# Exploring a nanobody's interface with a PadR regulator

The nanobody covers a pair of strands, their connecting loop and neighboring helices on a DNA-binding PadR family transcriptional regulator from Bacteroidota. All structures here, and all verdicts on whether binding rises, falls or holds, are computed rather than measured.

Target: MEPNKIIRGSLSTVILQLLQQNGRMYGYEMTKAVKDGSKGKMQITEAALYPALHKLEEAGLLDTDSELVDGRMRKYYKLNRRGKKESALQLSALQESIASLQKIMKYKLKHG

Starting nanobody: EVQLVESGGGLVQPGGSLRLSCAASGFTFSSYYMSWVRQAPGKGLEWIGRIDTGGSTDYNPSLKSLVTISRDNSKNTLYLQMNSLRAEDTATYYCAREGDLGGPDDYLLDIWGQGTTVTVSS

Predicted starting complex, target first:
Amino acid sequence: MEPNKIIRGSLSTVILQLLQQNGRMYGYEMTKAVKDGSKGKMQITEAALYPALHKLEEAGLLDTDSELVDGRMRKYYKLNRRGKKESALQLSALQESIASLQKIMKYKLKHG
Amino acid sequence: EVQLVESGGGLVQPGGSLRLSCAASGFTFSSYYMSWVRQAPGKGLEWIGRIDTGGSTDYNPSLKSLVTISRDNSKNTLYLQMNSLRAEDTATYYCAREGDLGGPDDYLLDIWGQGTTVTVSS
């Protein structure tokens, strides 16, 4: 299983947690955080990242602000109050899923 | 000779409305995202919003209730409608073209107009 397929399945949770831990970020900082935090073993593409950010923004979980410096526009994202609550809920759900998968992978059939 | 030329600026009273136009030439206007940016006297540049090729808009949250961006690709023209204008909206207003180098939230405005001045005063 490729590590990138696993992170795509949890991308909403990863984004919310990055913003929870680091505050205000723009997209490059998020992709860099995943790559650096996984020591290069996992990467989020921009093609996956921005649709996920859009969904979280549409869900009312993010606040945004924009900066214009030397002709370059940069949009930053941060969690609002609802986003912080949802981040905690999604992290808990992911941790439960990981624990359940670990139990499944250790299960042995005693009849065969 | 890529050009953007703003027009429609002038003096307007507080509470008034104004529509700015930006005439584009020298490139395929319908293929580019466009932005409006303003600069109040003695202040830095403030991004107002952008419009994609299909007409979908994204605005500076602090200005969202005051402005509407639209485009007419058949006339190569970008518009900024401003309503309920306040003295703080006095600025030079620029239209700008989004360059090919960038992502959805990190991009270069590569071609700029000369600007048109809006003065909001009683």

Numbering runs sequentially along each chain, without an antibody scheme. Residues belong to the binder unless marked as the target's. Each variant is built on the reference, the best design so far, and its swaps carry forward only if it becomes the new reference.

## D to I at position 105, Y to M at position 107

In CDR3, D105 hydrogen-bonds to target G27, Y50 and K75, while Y107 pairs backbones with target M73 and rests against it. How does binding shift, if at all?

It is predicted to shift downward, with no reliable pose. Isoleucine's inability to form side-chain hydrogen bonds may contribute.

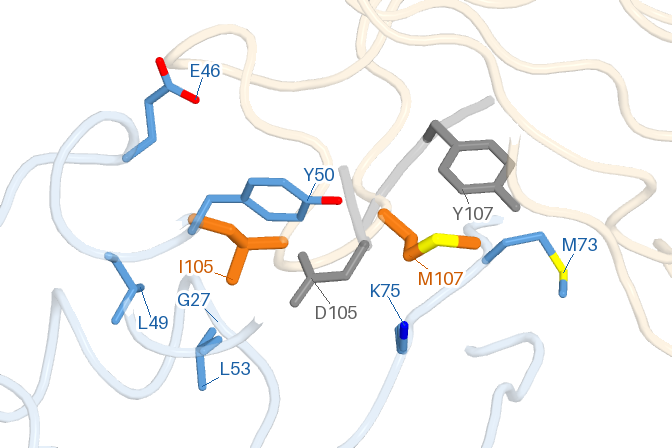
I105 and M107 near target G27, Y50 and M73, with old side chains gray, new ones orange and target residues blue. Dashes in these pictures mark polar contacts in a single prediction; the discussion ignores those that don't recur across predictions.

## D to I at position 106, L to Y at position 109

D106 forms salt bridges with target R72 and R74, and L109's backbone bonds to target G71. What do these swaps do to the complex's strength?

They are predicted to weaken it. Placement becomes uncertain, perhaps because the arginines lose their acidic partner.

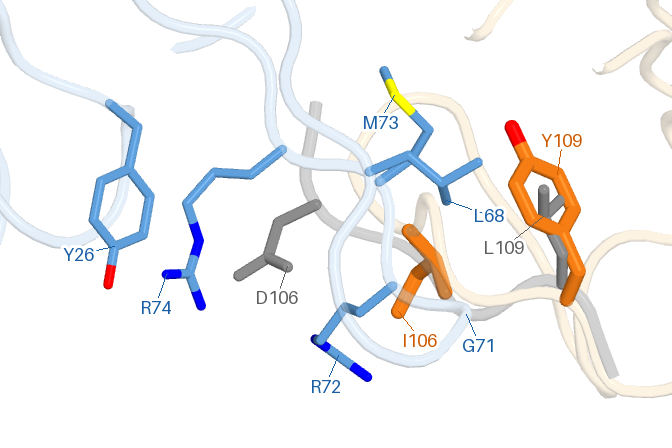
I106 and Y109, overlaid on the reference pose, near target G71, R72 and R74.

## D to G at position 105, Y to L at position 107

D105 nestles against target Y50, K75 and Y77, and Y107 against target M73. Is binding diminished?

Yes, predicted binding is diminished, and no clear pose emerges. Glycine removes a bonding side chain and may also loosen the loop.

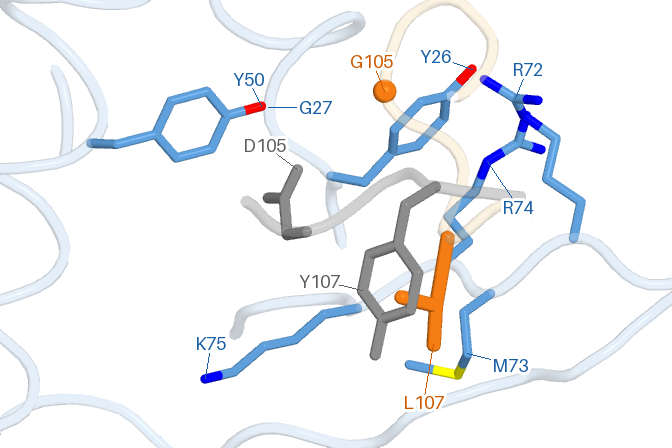
G105 and L107, overlaid on the reference pose, near target Y50, M73 and K75.

## F to I at position 29, L to G at position 101

Neither F29 in CDR1 nor L101 in CDR3 steadily touches the target. How does this variant compare?

It probably underperforms the reference, and its docking is unresolved. The contacts do not explain why.

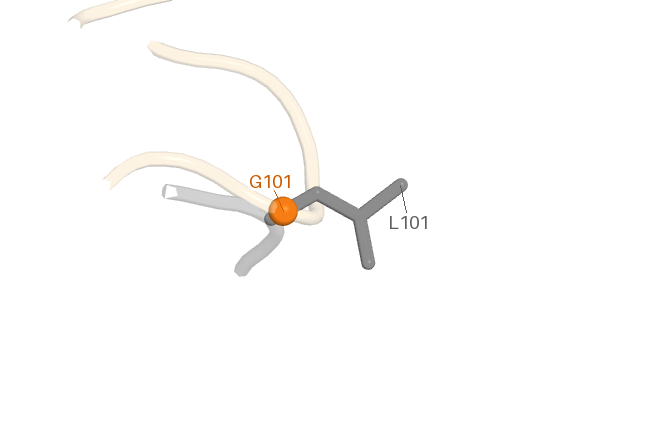
The L to G swap at position 101, with no target residue nearby.

## L to I at position 101, D to E at position 106

L101 has no steady partner, while D106 meets target Y26, R72 and R74. Would you agree that this variant binds better?

No, it is predicted to bind worse, without a dependable pose. Glutamate keeps the charge, so its extra length or isoleucine's branching may be responsible.

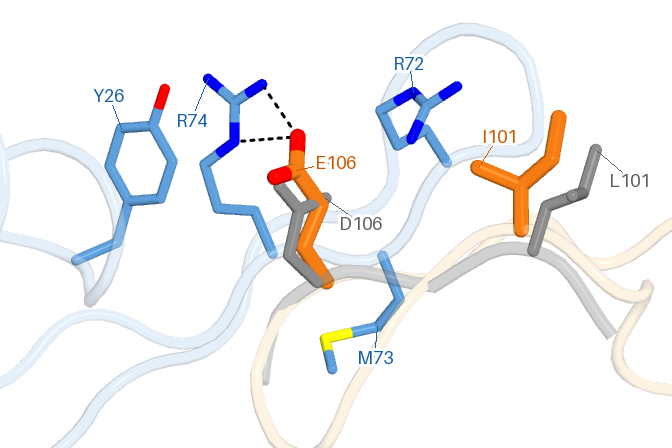
The swaps to E106 and I101, with target Y26, R72 and R74.

## D to N at position 106, L to M at position 108

D106 pairs with the target arginines, and L108 touches target G71. Which way, if any, does binding move?

Computed binding moves downward, and the pose is uncertain. Asparagine resembles aspartate in size but cannot make salt bridges, a plausible cost.

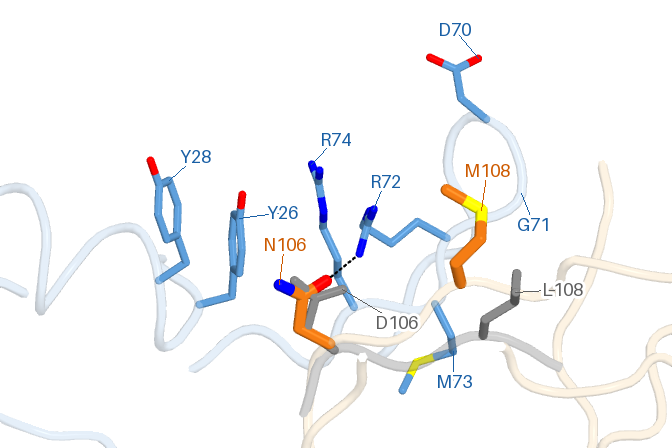
N106 and M108 near target G71, R72 and R74.

## Y to I at position 107, L to Y at position 109

Y107 and L109 make backbone hydrogen bonds to target M73 and G71, respectively. What happens to the complex's strength?

It is expected to weaken, and no convincing arrangement appears. Either new shape might disturb the backbone pairing.

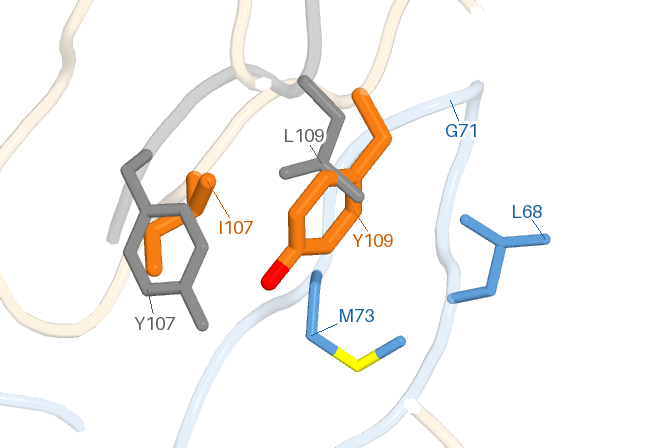
I107 and Y109 near target L68, G71 and M73.

## G to A at position 102, L to F at position 108

G102 has no lasting target contact, and L108 lies against target G71. Does binding suffer?

Yes, in the prediction, which leaves the pose unsettled. Alanine might restrict the loop, or the rigid ring might fit poorly.

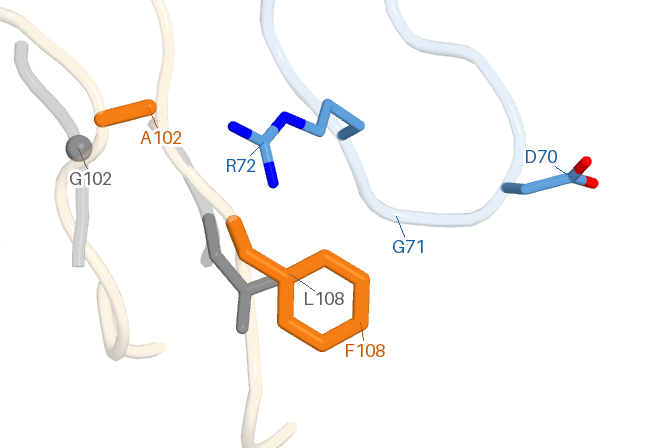
The swaps to F108 and A102, with target D70, G71 and R72.

## Y to H at position 33, L to M at position 108

Y33 in CDR1 lacks a steady target partner, while L108 meets target G71. How does this pair fare?

It probably outperforms the reference, and it becomes the new one. M108 touches target R72 as well as G71, while H33 makes no steady contact. Flexible methionine may suit the target loop, but an indirect effect of H33 is also possible.

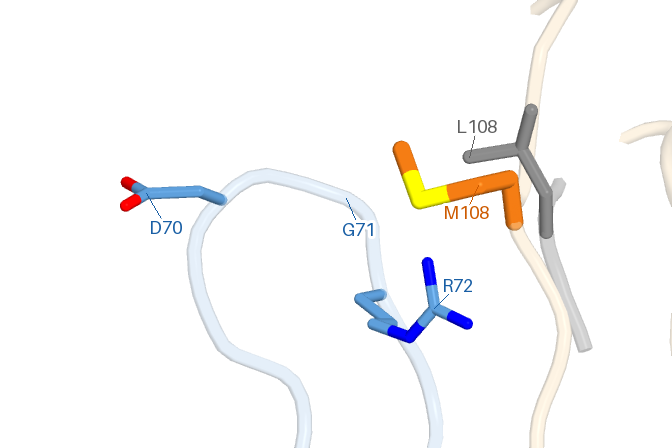
The L to M swap at position 108 beside target D70, G71 and R72.

## D to H at position 105, M to L at position 108

D105 bonds to target Y50 and the backbone of target G27, while M108 touches target G71 and R72. Is it fair to call this variant a better binder?

No, it is predicted to bind far worse, with no trustworthy pose. Histidine's ring may be unable to reproduce aspartate's bonding geometry.

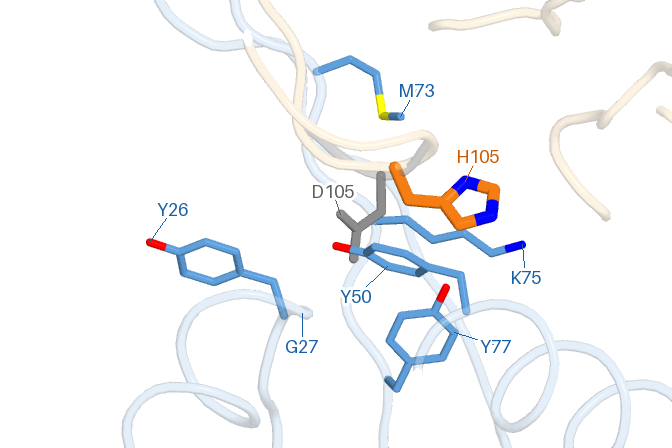
The D to H swap at position 105 near target G27, Y50 and Y77.

## D to K at position 58, Y to W at position 107

D58 in CDR2 forms a salt bridge with target K75, and Y107 leans on target M73. How does binding shift?

Predicted binding drops sharply, and placement is unclear. Lysine may repel target K75, though tryptophan's bulk could also matter.

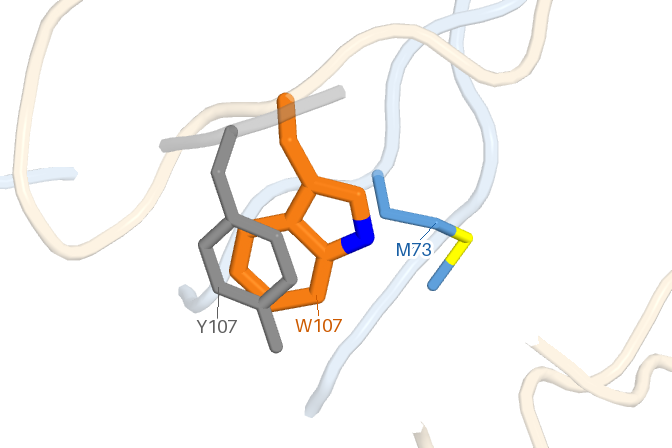
The Y to W swap at position 107 beside target M73.

## D to I at position 58, Y to M at position 107

The old partners are again target K75 for D58 and target M73 for Y107. What does this pair do to the complex?

It greatly weakens the modelled complex, leaving no firm pose. Losing the salt bridge, the aromatic ring or both could explain this.

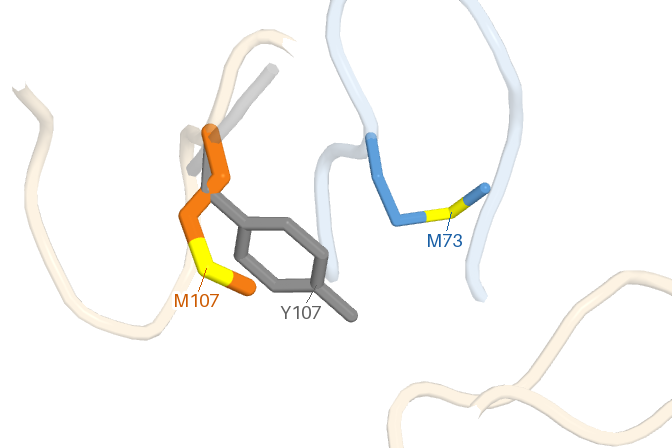
The Y to M swap at position 107 beside target M73.

## Y to F at position 107, M to L at position 108

Y107 sits against target M73, and M108 against target G71 and R72. Is binding reduced?

No, predicted binding is about equal, and the reference stays. F107 and L108 keep the same contacts, suggesting that neither the hydroxyl nor methionine is essential.

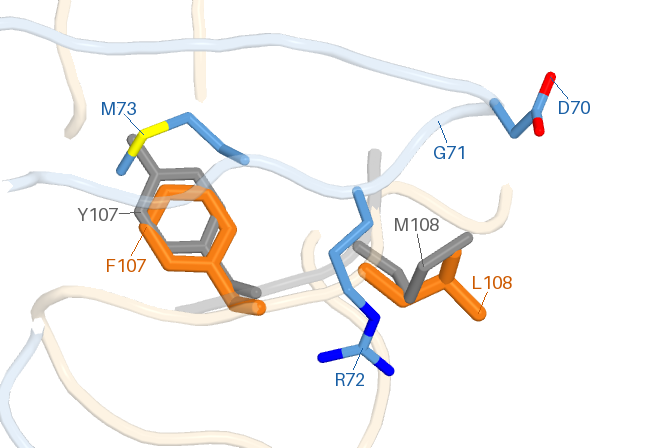
F107 and L108 near target G71, R72 and M73.

## D to K at position 105, L to H at position 109

D105 engages target G27, Y50, K75 and Y77. L109 bonds to target G71 and, in this reference, touches target L68. How does the variant measure up?

It probably falls far below the reference, with its pose undetermined. Lysine may be unwelcome beside target K75, and histidine may suit the nonpolar contact less well.

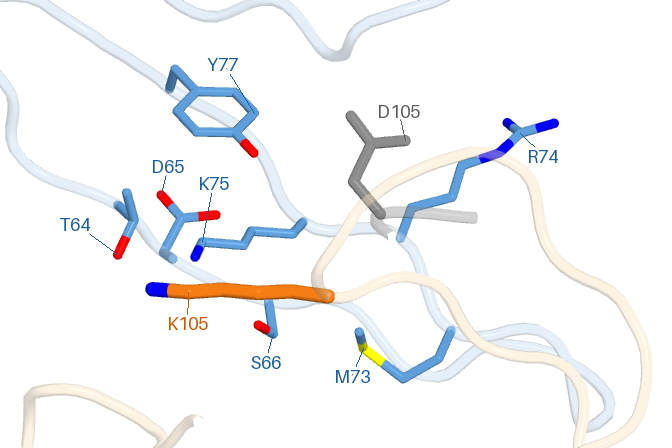
The swap to K105, overlaid on the reference pose, near target K75 and Y77.

## P to T at position 104, D to S at position 105

P104 and D105 both rest against target Y50, to which D105 also hydrogen-bonds. Would a claim of better binding hold?

No, computed binding is far worse, and no reliable pose remains. Threonine may relax the proline's bend, while serine may be too short for aspartate's bonds.

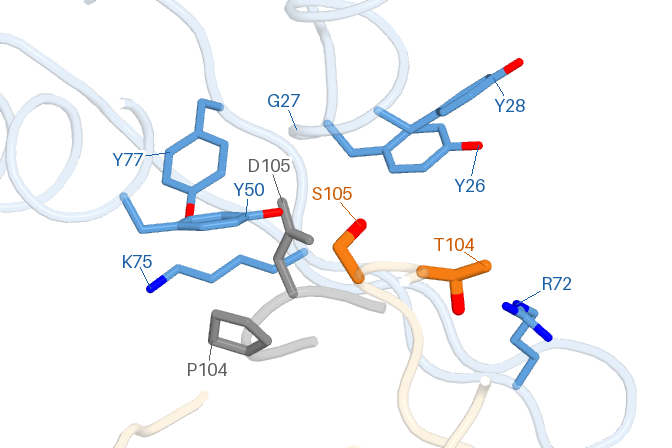
T104 and S105, overlaid on the reference pose, near target G27, Y50 and K75.

## G to R at position 103, M to L at position 108

G103 has no steady target contact, while M108 meets target G71 and R72. How does binding shift, if at all?

It is predicted to shift strongly upward, and this variant becomes the reference. R103 lies against target E46 and forms a salt bridge with it, while L108 keeps methionine's partners. Elsewhere, L109 loses contact with target L68, and D58 approaches the like-charged target E57. The new salt bridge plausibly outweighs these costs, although the arginine swap is never tested alone.

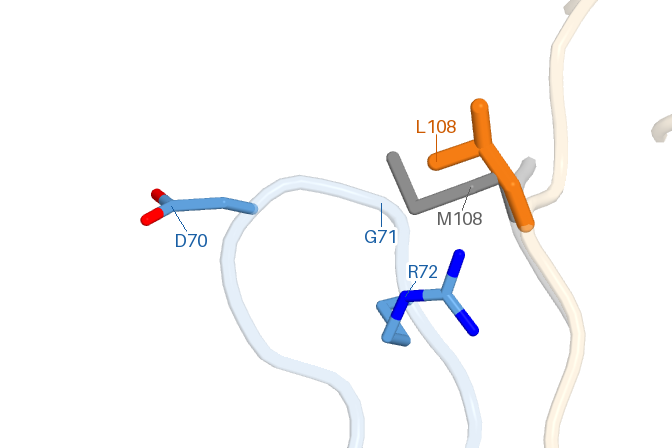
The M to L swap at position 108 beside target D70, G71 and R72.

## P to M at position 104, Y to F at position 107

P104 touches target Y50, and Y107 touches target M73. What do these swaps do to the complex's strength?

They are predicted to weaken it greatly. Both new residues keep the old contacts, so these offer no explanation. Since F107 is tolerated in an earlier variant, losing proline's rigidity is the likelier cause.

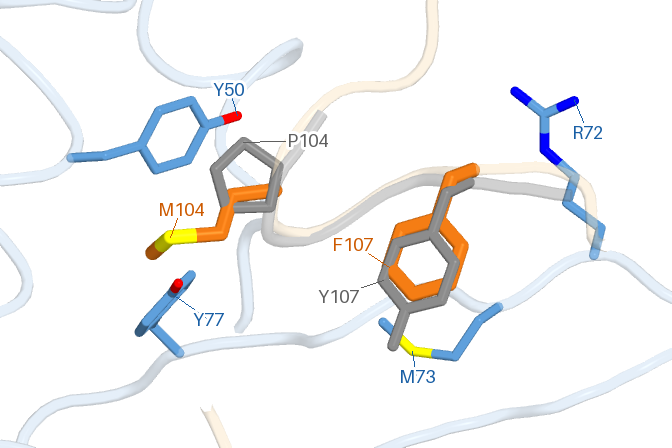
M104 and F107 near target Y50 and M73.

## The resulting design

The best design carries Y to H at position 33 and G to R at position 103. It is predicted to bind far better than the start, with moderate confidence in its interface.

Final nanobody: EVQLVESGGGLVQPGGSLRLSCAASGFTFSSYHMSWVRQAPGKGLEWIGRIDTGGSTDYNPSLKSLVTISRDNSKNTLYLQMNSLRAEDTATYYCAREGDLGRPDDYLLDIWGQGTTVTVSS

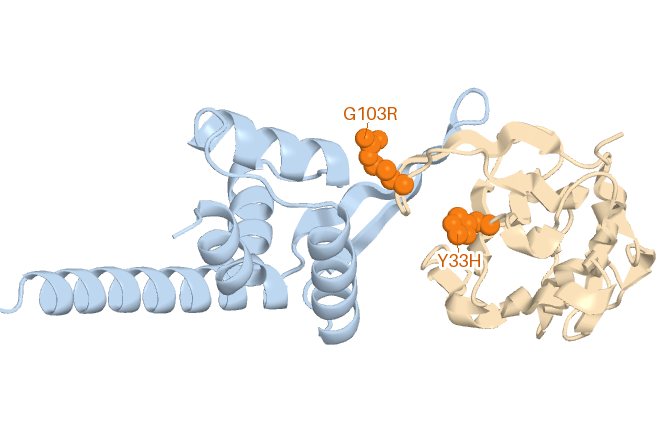
The final complex, with target pale blue, binder pale orange and the changed side chains H33 and R103 as orange spheres.

## What does this target want from a binder?

The predictions favor a CDR3 whose backbone pairs with target K75, M73 and G71 through positions 105, 107 and 109, and whose side chains complement nearby polar groups. That means arginine at 103 for target E46, aspartate at 105 for target G27 and Y50, and aspartate at 106 for target R72 and R74.

They also favor proline at 104, tyrosine or phenylalanine at 107, leucine or methionine at 108, and leucine at 109. Outside CDR3, D58 pairs with target K75, framework V37 and L45 cover target L68, and W47 lies against target S66 and M73.

The predictions argue against replacing the interface aspartates or the proline, and against assuming that residues without target contacts are free to change. Because the swaps come in pairs, each single-position preference remains an inference.